The starting design was a 94-residue helical minibinder that sat with its first and third helices against a bacterial acyl carrier protein. All structures and binding outcomes described here were predicted by computation, and none came from an experiment.

Target sequence: MHEKSEKSVNSPENIEQRVTDIIVKQLSVNPEQVTATAGFQTDLKADSLDLVEIIMAFEDEFGIASIPEDKAASMKTVGDAIEFIKANATK

Starting binder sequence: SEELRRAVQQFVKDNQALIQGTTNKGTGFLLAAIARDGSVSEGDLAEMRRRAQVDIDEIAKNVESPELRRAIKDKMAFAISRSVALDVISALNQ

Backbone model:
Amino acid sequence: MHEKSEKSVNSPENIEQRVTDIIVKQLSVNPEQVTATAGFQTDLKADSLDLVEIIMAFEDEFGIASIPEDKAASMKTVGDAIEFIKANATK
Amino acid sequence: SEELRRAVQQFVKDNQALIQGTTNKGTGFLLAAIARDGSVSEGDLAEMRRRAQVDIDEIAKNVESPELRRAIKDKMAFAISRSVALDVISALNQ
Repeated sequence: MHEKSEKSVNSPENIEQRVTDIIVKQLSVNPEQVTATAGFQTDLKADSLDLVEIIMAFEDEFGIASIPEDKAASMKTVGDAIEFIKANATK
Repeated sequence: SEELRRAVQQFVKDNQALIQGTTNKGTGFLLAAIARDGSVSEGDLAEMRRRAQVDIDEIAKNVESPELRRAIKDKMAFAISRSVALDVISALNQ
């Protein structure tokens, strides 16, 4: 098992893996389904409660204060979420 | 405690359809207010939350532990509020 340094905040590899792990856990999907172009609702079949739980998990994991719902509504794919997190993560 | 958090999370997962149903009713209520008045007032938000609380109380009514029941209700109220907001914004952006 290779562990990234915990002092390396905002590492792209670390963020992408942490996002994937959250989505896999929350939606019970295979990791192979969690690609940058995968739509949360269209491809991963998330309902609105699923999306809120995922967003709250992102907030907790990455130290982001409450993500505005209008920004959340615009994050349609996993790639959208990763880009937002790269710009806003504090841990 | 971690056991409490795990139990709350499991309850929400086990009752996801009911919680989504409550969310859908809240969304419909606020979208109807927008259709009628062009906006959502603070009174509309308060009424939506009060109606959601009735459902929340019903969903959690058979949880025997008062501590667990309180935590479950708090979690559902928070999640439903955010889900309704997300749904309303998404509907208006279409």

On binder helix 1, Gln16, Ile19 and Gln20 gathered around the target stretch from Asp47 to Asp50. Helix 3 covered a broader, acidic surface. Its Arg82 formed salt bridges with target Glu59 and Glu69, while its Leu86 rested against target Leu51, Ala72 and Ala73. Each mutant was built from, and compared with, the best design up to that point, called the template.

The first mutant, S83F, put phenylalanine in place of a helix 3 serine that only grazed target Ser48, Leu49 and Val52. It was predicted to bind far worse, and no reliable bound position emerged. The ring probably needed more room than the gap between the two proteins offered.

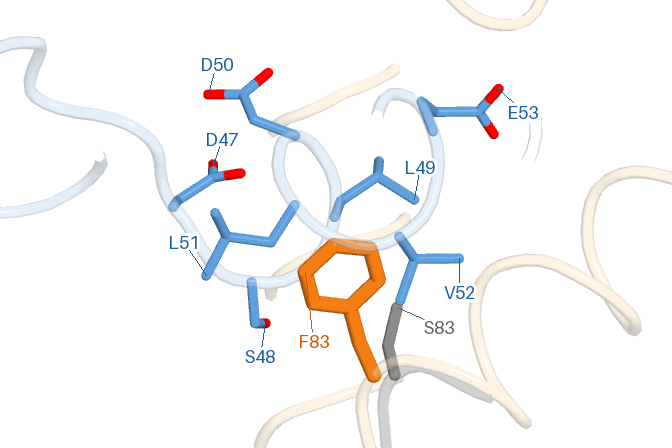
S83F overlaid on the template's pose, with the old side chain in gray, the new one in orange and target residues, including Ser48, Leu49 and Val52, in blue. Only one of the repeated predictions is pictured each time, with dashes for its possible hydrogen bonds; a bond that most other predictions lack is treated as absent in the text.

I89K introduced lysine farther along helix 3, where Ile89 lay against target Glu69 and Asp70. The result was a large predicted loss, and the binder could not be placed with confidence. A positive charge might seem a natural partner for these acids, but the compact, nonpolar isoleucine may have supplied packing that a flexible lysine could not.

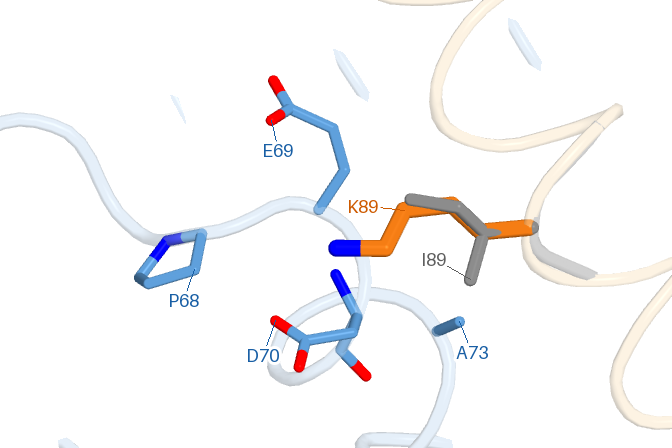
I89K superimposed on the template's pose near target Glu69, Asp70 and Ala73.

S83W exchanged binder Ser83, lightly in touch with target Ser48, Leu49 and Val52, for tryptophan. This mutant was far inferior by the score. It had no dependable pose, and crowding was again the likely cause.

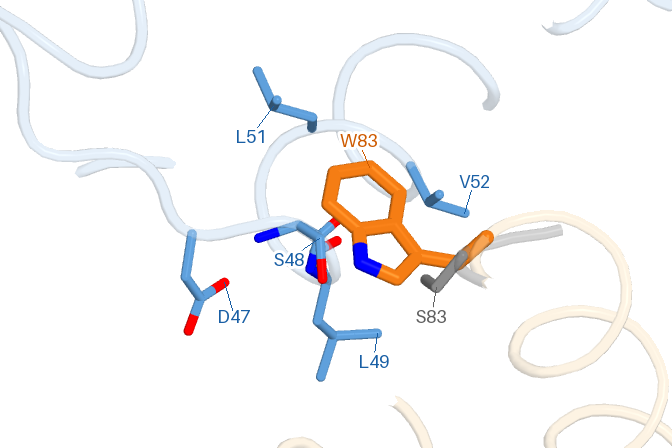
S83W in the template's pose, beside target Ser48, Leu49 and Val52.

Near the binder's C terminus, N93I replaced an asparagine that just reached target Ala73. The mutant was predicted to bind better and became the template. Ile93 made the same marginal contact, so the contacts did not explain the gain. Isoleucine generally suits a helix better than asparagine does, and may have steadied the end of helix 3.

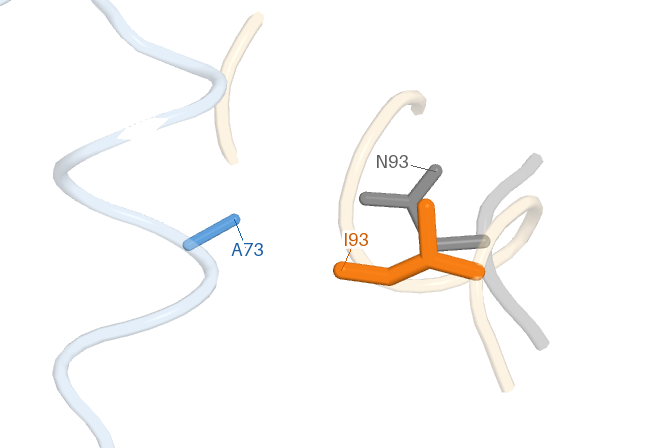
N93I with target Ala73.

S83W was then made on the template carrying N93I, in which binder Ser83 sat against target Ser48. It was expected to reduce affinity sharply, and the complex was again left uncertain. The change at the end of the helix had apparently made no room for tryptophan.

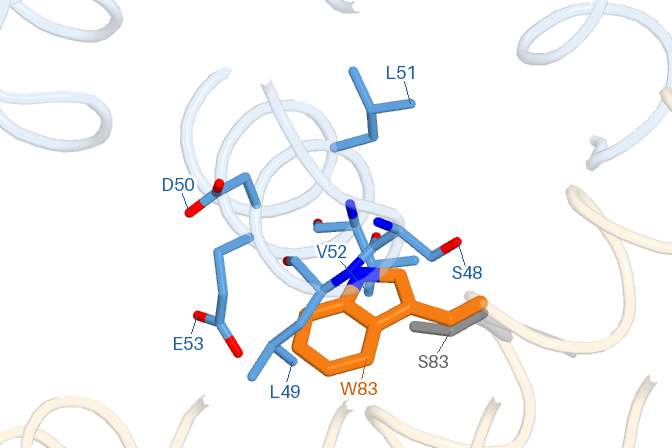
S83W laid over the template's pose, among target Ser48, Leu49, Val52 and Glu53.

V12Y+A85S altered both contact helices. Binder Val12 had brushed target Leu49 and Glu53, and binder Ala85 had rested on target Glu69. The pair was predicted to bind much more weakly, with no trustworthy placement on the target. Tyrosine may have been too bulky, or serine may have weakened the helix and its packing, but neither replacement was tested alone.

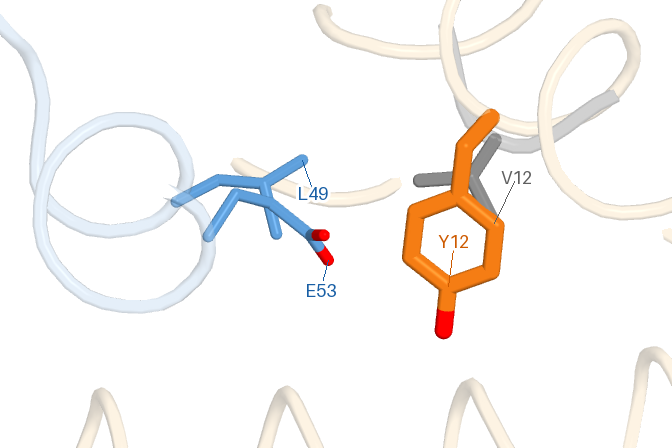
V12Y overlaid on the template's pose next to target Leu49 and Glu53.

Q16T+A85T placed a threonine on each of those helices. Binder Gln16 had hydrogen-bonded to target Asp47 and Asp50 while touching Leu49, and binder Ala85 had met target Glu69. The mutant was inferior by the score. Thr16 still touched Leu49 and Thr85 still met Glu69, but the bonds to the aspartates disappeared, as did a contact between binder Arg82 and target Met56. A side chain too short at position 16 was a plausible cause, although A85T could have contributed.

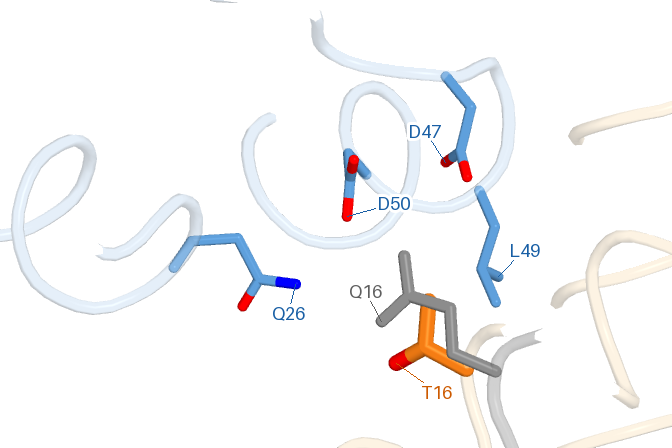
Q16T with target Asp47, Leu49 and Asp50.

R82H put histidine in the middle of the helix 3 contact face. In the template, Arg82 lay across target Val52 and Met56, paired with Glu59 and Glu69, and hydrogen-bonded to the backbone of Ile67. A large predicted loss followed, and no convincing complex was obtained. Histidine, shorter and mostly uncharged, probably could not span those partners.

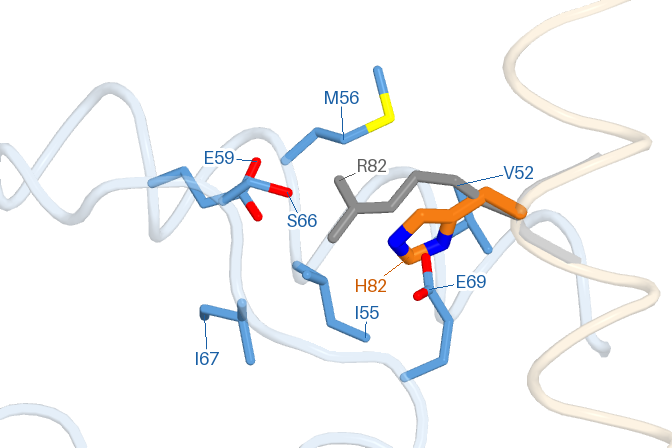
R82H set into the template's pose among target Val52, Met56, Glu59, Ile67 and Glu69.

R82M swapped the same arginine, with its salt bridges and backbone hydrogen bond, for methionine. This mutant was also predicted to bind far worse, and its position on the target was unresolved. Methionine resembles the nonpolar stem of arginine but lacks its polar tip, which suggested that the stem alone was not enough.

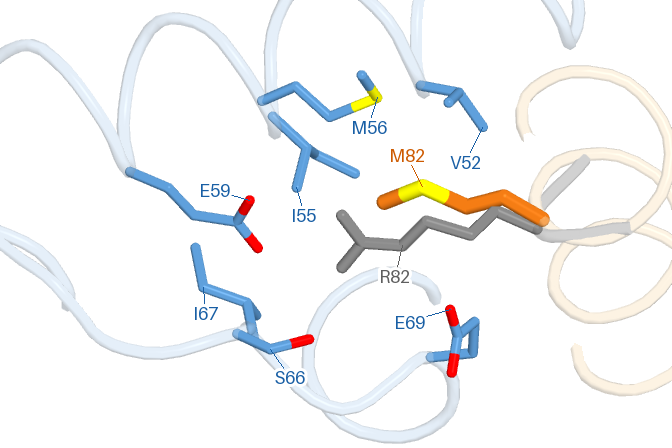
R82M superimposed on the template's pose, with target Val52, Met56, Glu59, Ile67 and Glu69.

Q16H brought histidine to helix 1, replacing the glutamine that bonded to target Asp47 and Asp50 and leaned on Leu49. The mutant was predicted to bind much more tightly and took over as the template. His16 kept the hydrogen bond to Asp47 and the contact with Leu49, gave up the bond to Asp50, and added packing against Asp47. Its flat ring likely combined polar bonding with a closer fit, a combination that threonine had not offered.

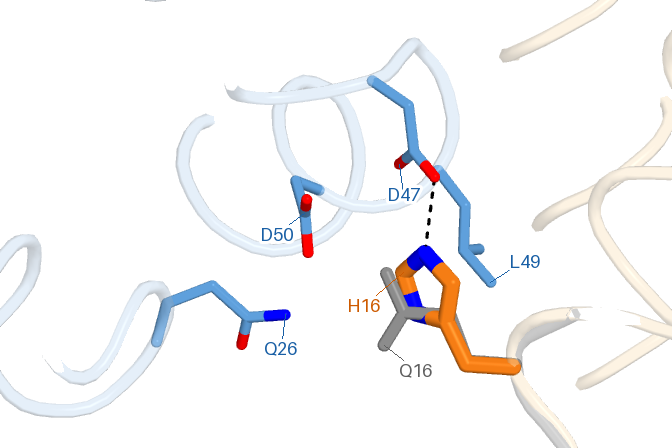
Q16H beside target Asp47, Leu49 and Asp50.

F78G removed the side chain of binder Phe78, which had covered target Met56. Predicted binding was essentially unchanged, and the template was retained. Gly78 made no lasting contact with the target, so the ring's contact with Met56 appeared to contribute little.

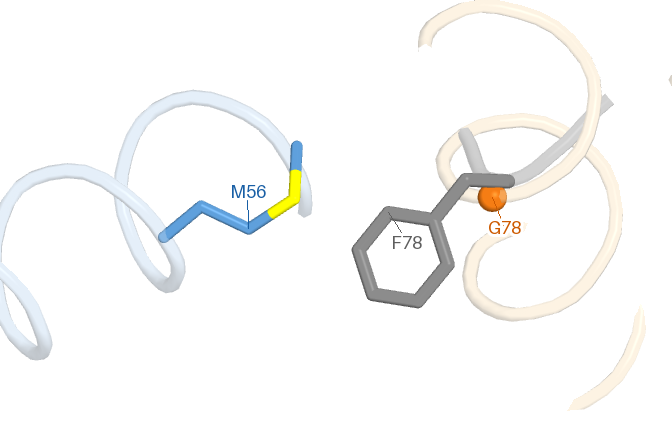
F78G with target Met56.

F78H+R82P changed two residues a turn apart on helix 3. Both had touched target Met56, and Arg82 had also engaged target Val52, Glu59, Ile67 and Glu69. The combination was expected to reduce affinity greatly, and it gave no credible bound arrangement. Proline was the likelier culprit, since it disrupts helices and position 78 had tolerated glycine, but the two effects were not separated.

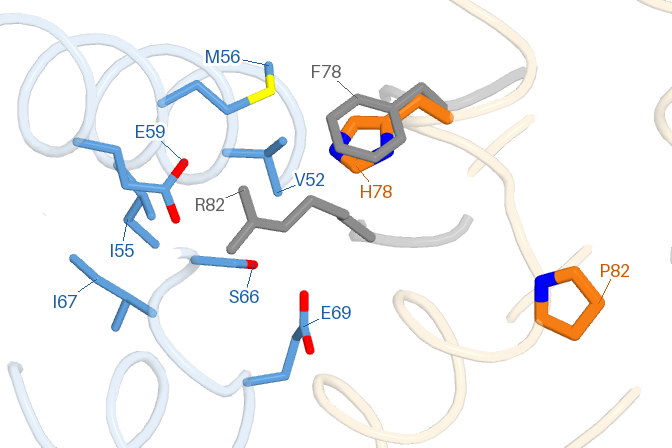
F78H+R82P laid over the template's pose near target Met56, Glu59, Ile67 and Glu69.

I19K+I89H replaced two binder isoleucines, Ile19 against target Leu49 and Ile89 against target Glu69 and Asp70. By the score, the mutant was far inferior. Lys19 stayed against Leu49 and formed a salt bridge with target Glu53, whereas His89 retained only Asp70. Binder Ser83 also traded its packing against target Ser48 for hydrogen bonds to it and a contact with Leu49. The new polar contacts apparently did not compensate for losing one or both isoleucines, perhaps because polar groups must shed water to enter an interface.

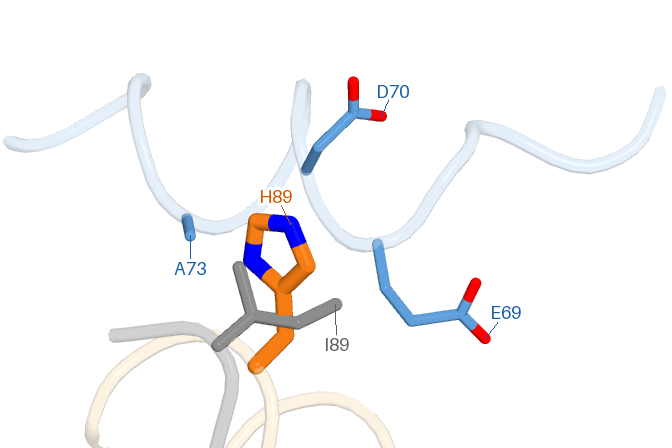
I89H with target Glu69, Asp70 and Ala73.

T23I+S83A removed two binder hydroxyl groups near target Ser48, which Thr23 had skimmed and Ser83 had pressed against. The pair gave a predicted gain and was carried forward with N93I and Q16H. Ile23 now lay against target Leu49, and Ala83 touched target Val52 as well as Ser48. Either replacement could have helped by improving nonpolar packing, and alanine remained small at a site where large rings had fared badly.

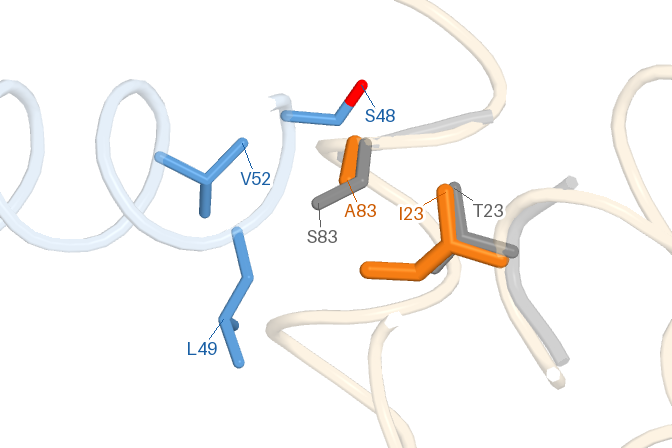
T23I+S83A around target Ser48, Leu49 and Val52.

On this template, R82Y substituted tyrosine for the arginine that still contacted target Val52, Met56, Glu59, Glu69 and the Ile67 backbone. It was predicted to bind about equally well and was not adopted. Tyr82 made no salt bridges, but kept the backbone hydrogen bond and nestled against target Val52, Ile55, Glu69 and Ala72. Elsewhere, binder Val12 and Ile89 gained contacts with target Leu49 and Ala73, respectively, while binder Ala83 lost target Val52. Broader packing and the preserved bond seemed to offset the missing charge, at least on this template.

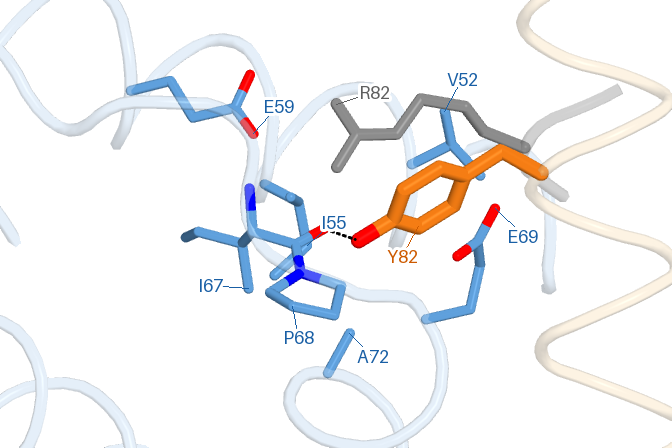
R82Y among target Val52, Ile55, Ile67, Glu69 and Ala72.

I93L exchanged binder Ile93, at the fringe of the interface by target Ala73, for its isomer leucine. The score hardly moved, so isoleucine stayed. Leu93 had the same faint contact, suggesting that the exact branching of this side chain mattered little.

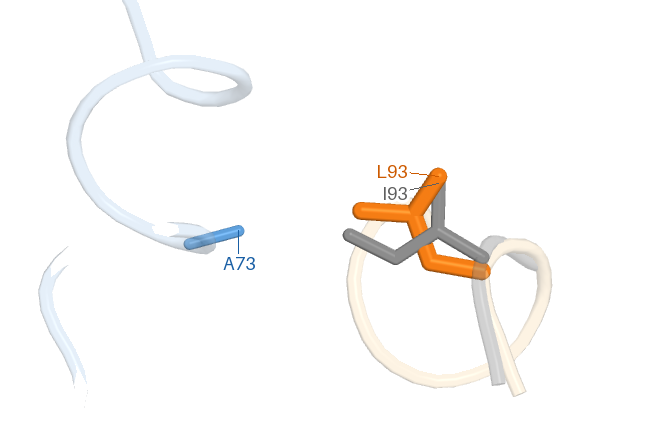
I93L next to target Ala73.

K61N replaced a lysine in a binder loop that had no persistent contact with the target. No real change in affinity was predicted, and the template kept its lysine. Asn61 also stayed clear of the target, probably too far away to influence it.

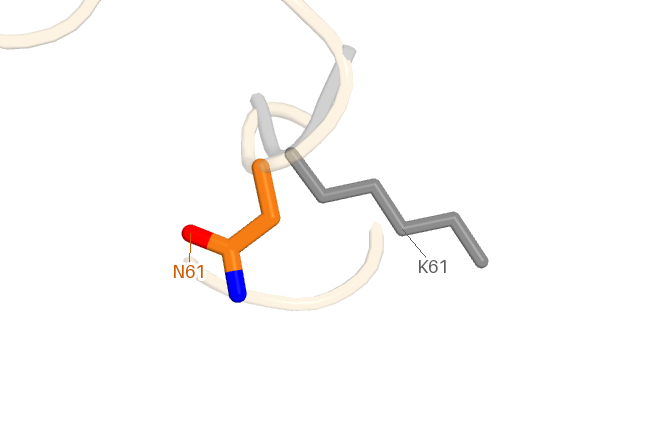
K61N, with no target residue near enough to be drawn.

R82W put tryptophan in place of binder Arg82, the partner of target Val52, Met56, Glu59, Glu69 and the Ile67 backbone. The mutant was predicted to bind more weakly. Trp82 touched the same side chains as tyrosine had, but made neither the backbone hydrogen bond nor any salt bridge. Binder Ala83 and Ala85 also lost their contacts with target Val52 and Glu69, respectively. The comparison with tyrosine pointed to the Ile67 bond as important, although the larger ring may also have pushed its neighbors away from the target.

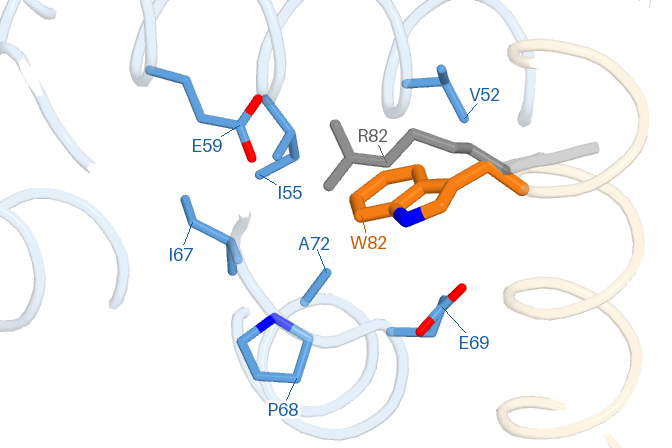
R82W with target Val52, Ile55, Ile67, Glu69 and Ala72.

The best design of the series was Q16H+T23I+S83A+N93I. It was predicted to bind far better than the starting design, and its interface was modelled with confidence.

Final binder sequence: SEELRRAVQQFVKDNHALIQGTINKGTGFLLAAIARDGSVSEGDLAEMRRRAQVDIDEIAKNVESPELRRAIKDKMAFAISRAVALDVISALIQ

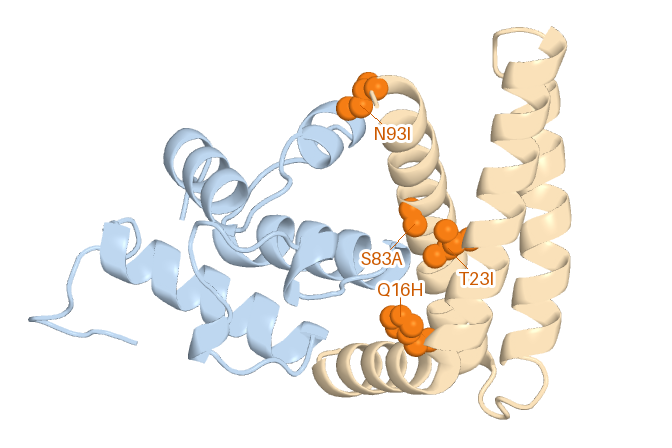
The whole final complex, with the target in pale blue, the binder in pale orange and the side chains of Q16H+T23I+S83A+N93I as orange spheres.

On binder helix 1, the predictions favored nonpolar cover for target Leu49, bordered by hydrogen bonds. Ile19 and Ile23 supplied the cover, although neither position was varied alone, and Gln20 bonded to the backbone of target Ser48 and Leu49. Histidine at position 16, both bonding to and packing against target Asp47, gave the largest predicted gain.

On binder helix 3, they favored a long side chain at position 82 that could hydrogen-bond to the backbone of target Ile67, either arginine with its salt bridges or tyrosine with its wider packing. Position 83 did best when small, position 89 with isoleucine, and position 93 with isoleucine or leucine. Binder Ala85 rested on target Glu69 and was changed only in pairs, both predicted losses. Binder Leu86 against target Leu51, Ala72 and Ala73, binder Lys75 with target Glu53, and binder Asp87 with target Ser48 completed the modelled interface but were never varied. The ring of binder Phe78 appeared dispensable.

The predictions disfavored large rings at binder position 83, and histidine, methionine, tryptophan and probably proline at position 82. They also weighed against trading interface isoleucines for charged or polar residues, even where an acidic target side chain lay within reach.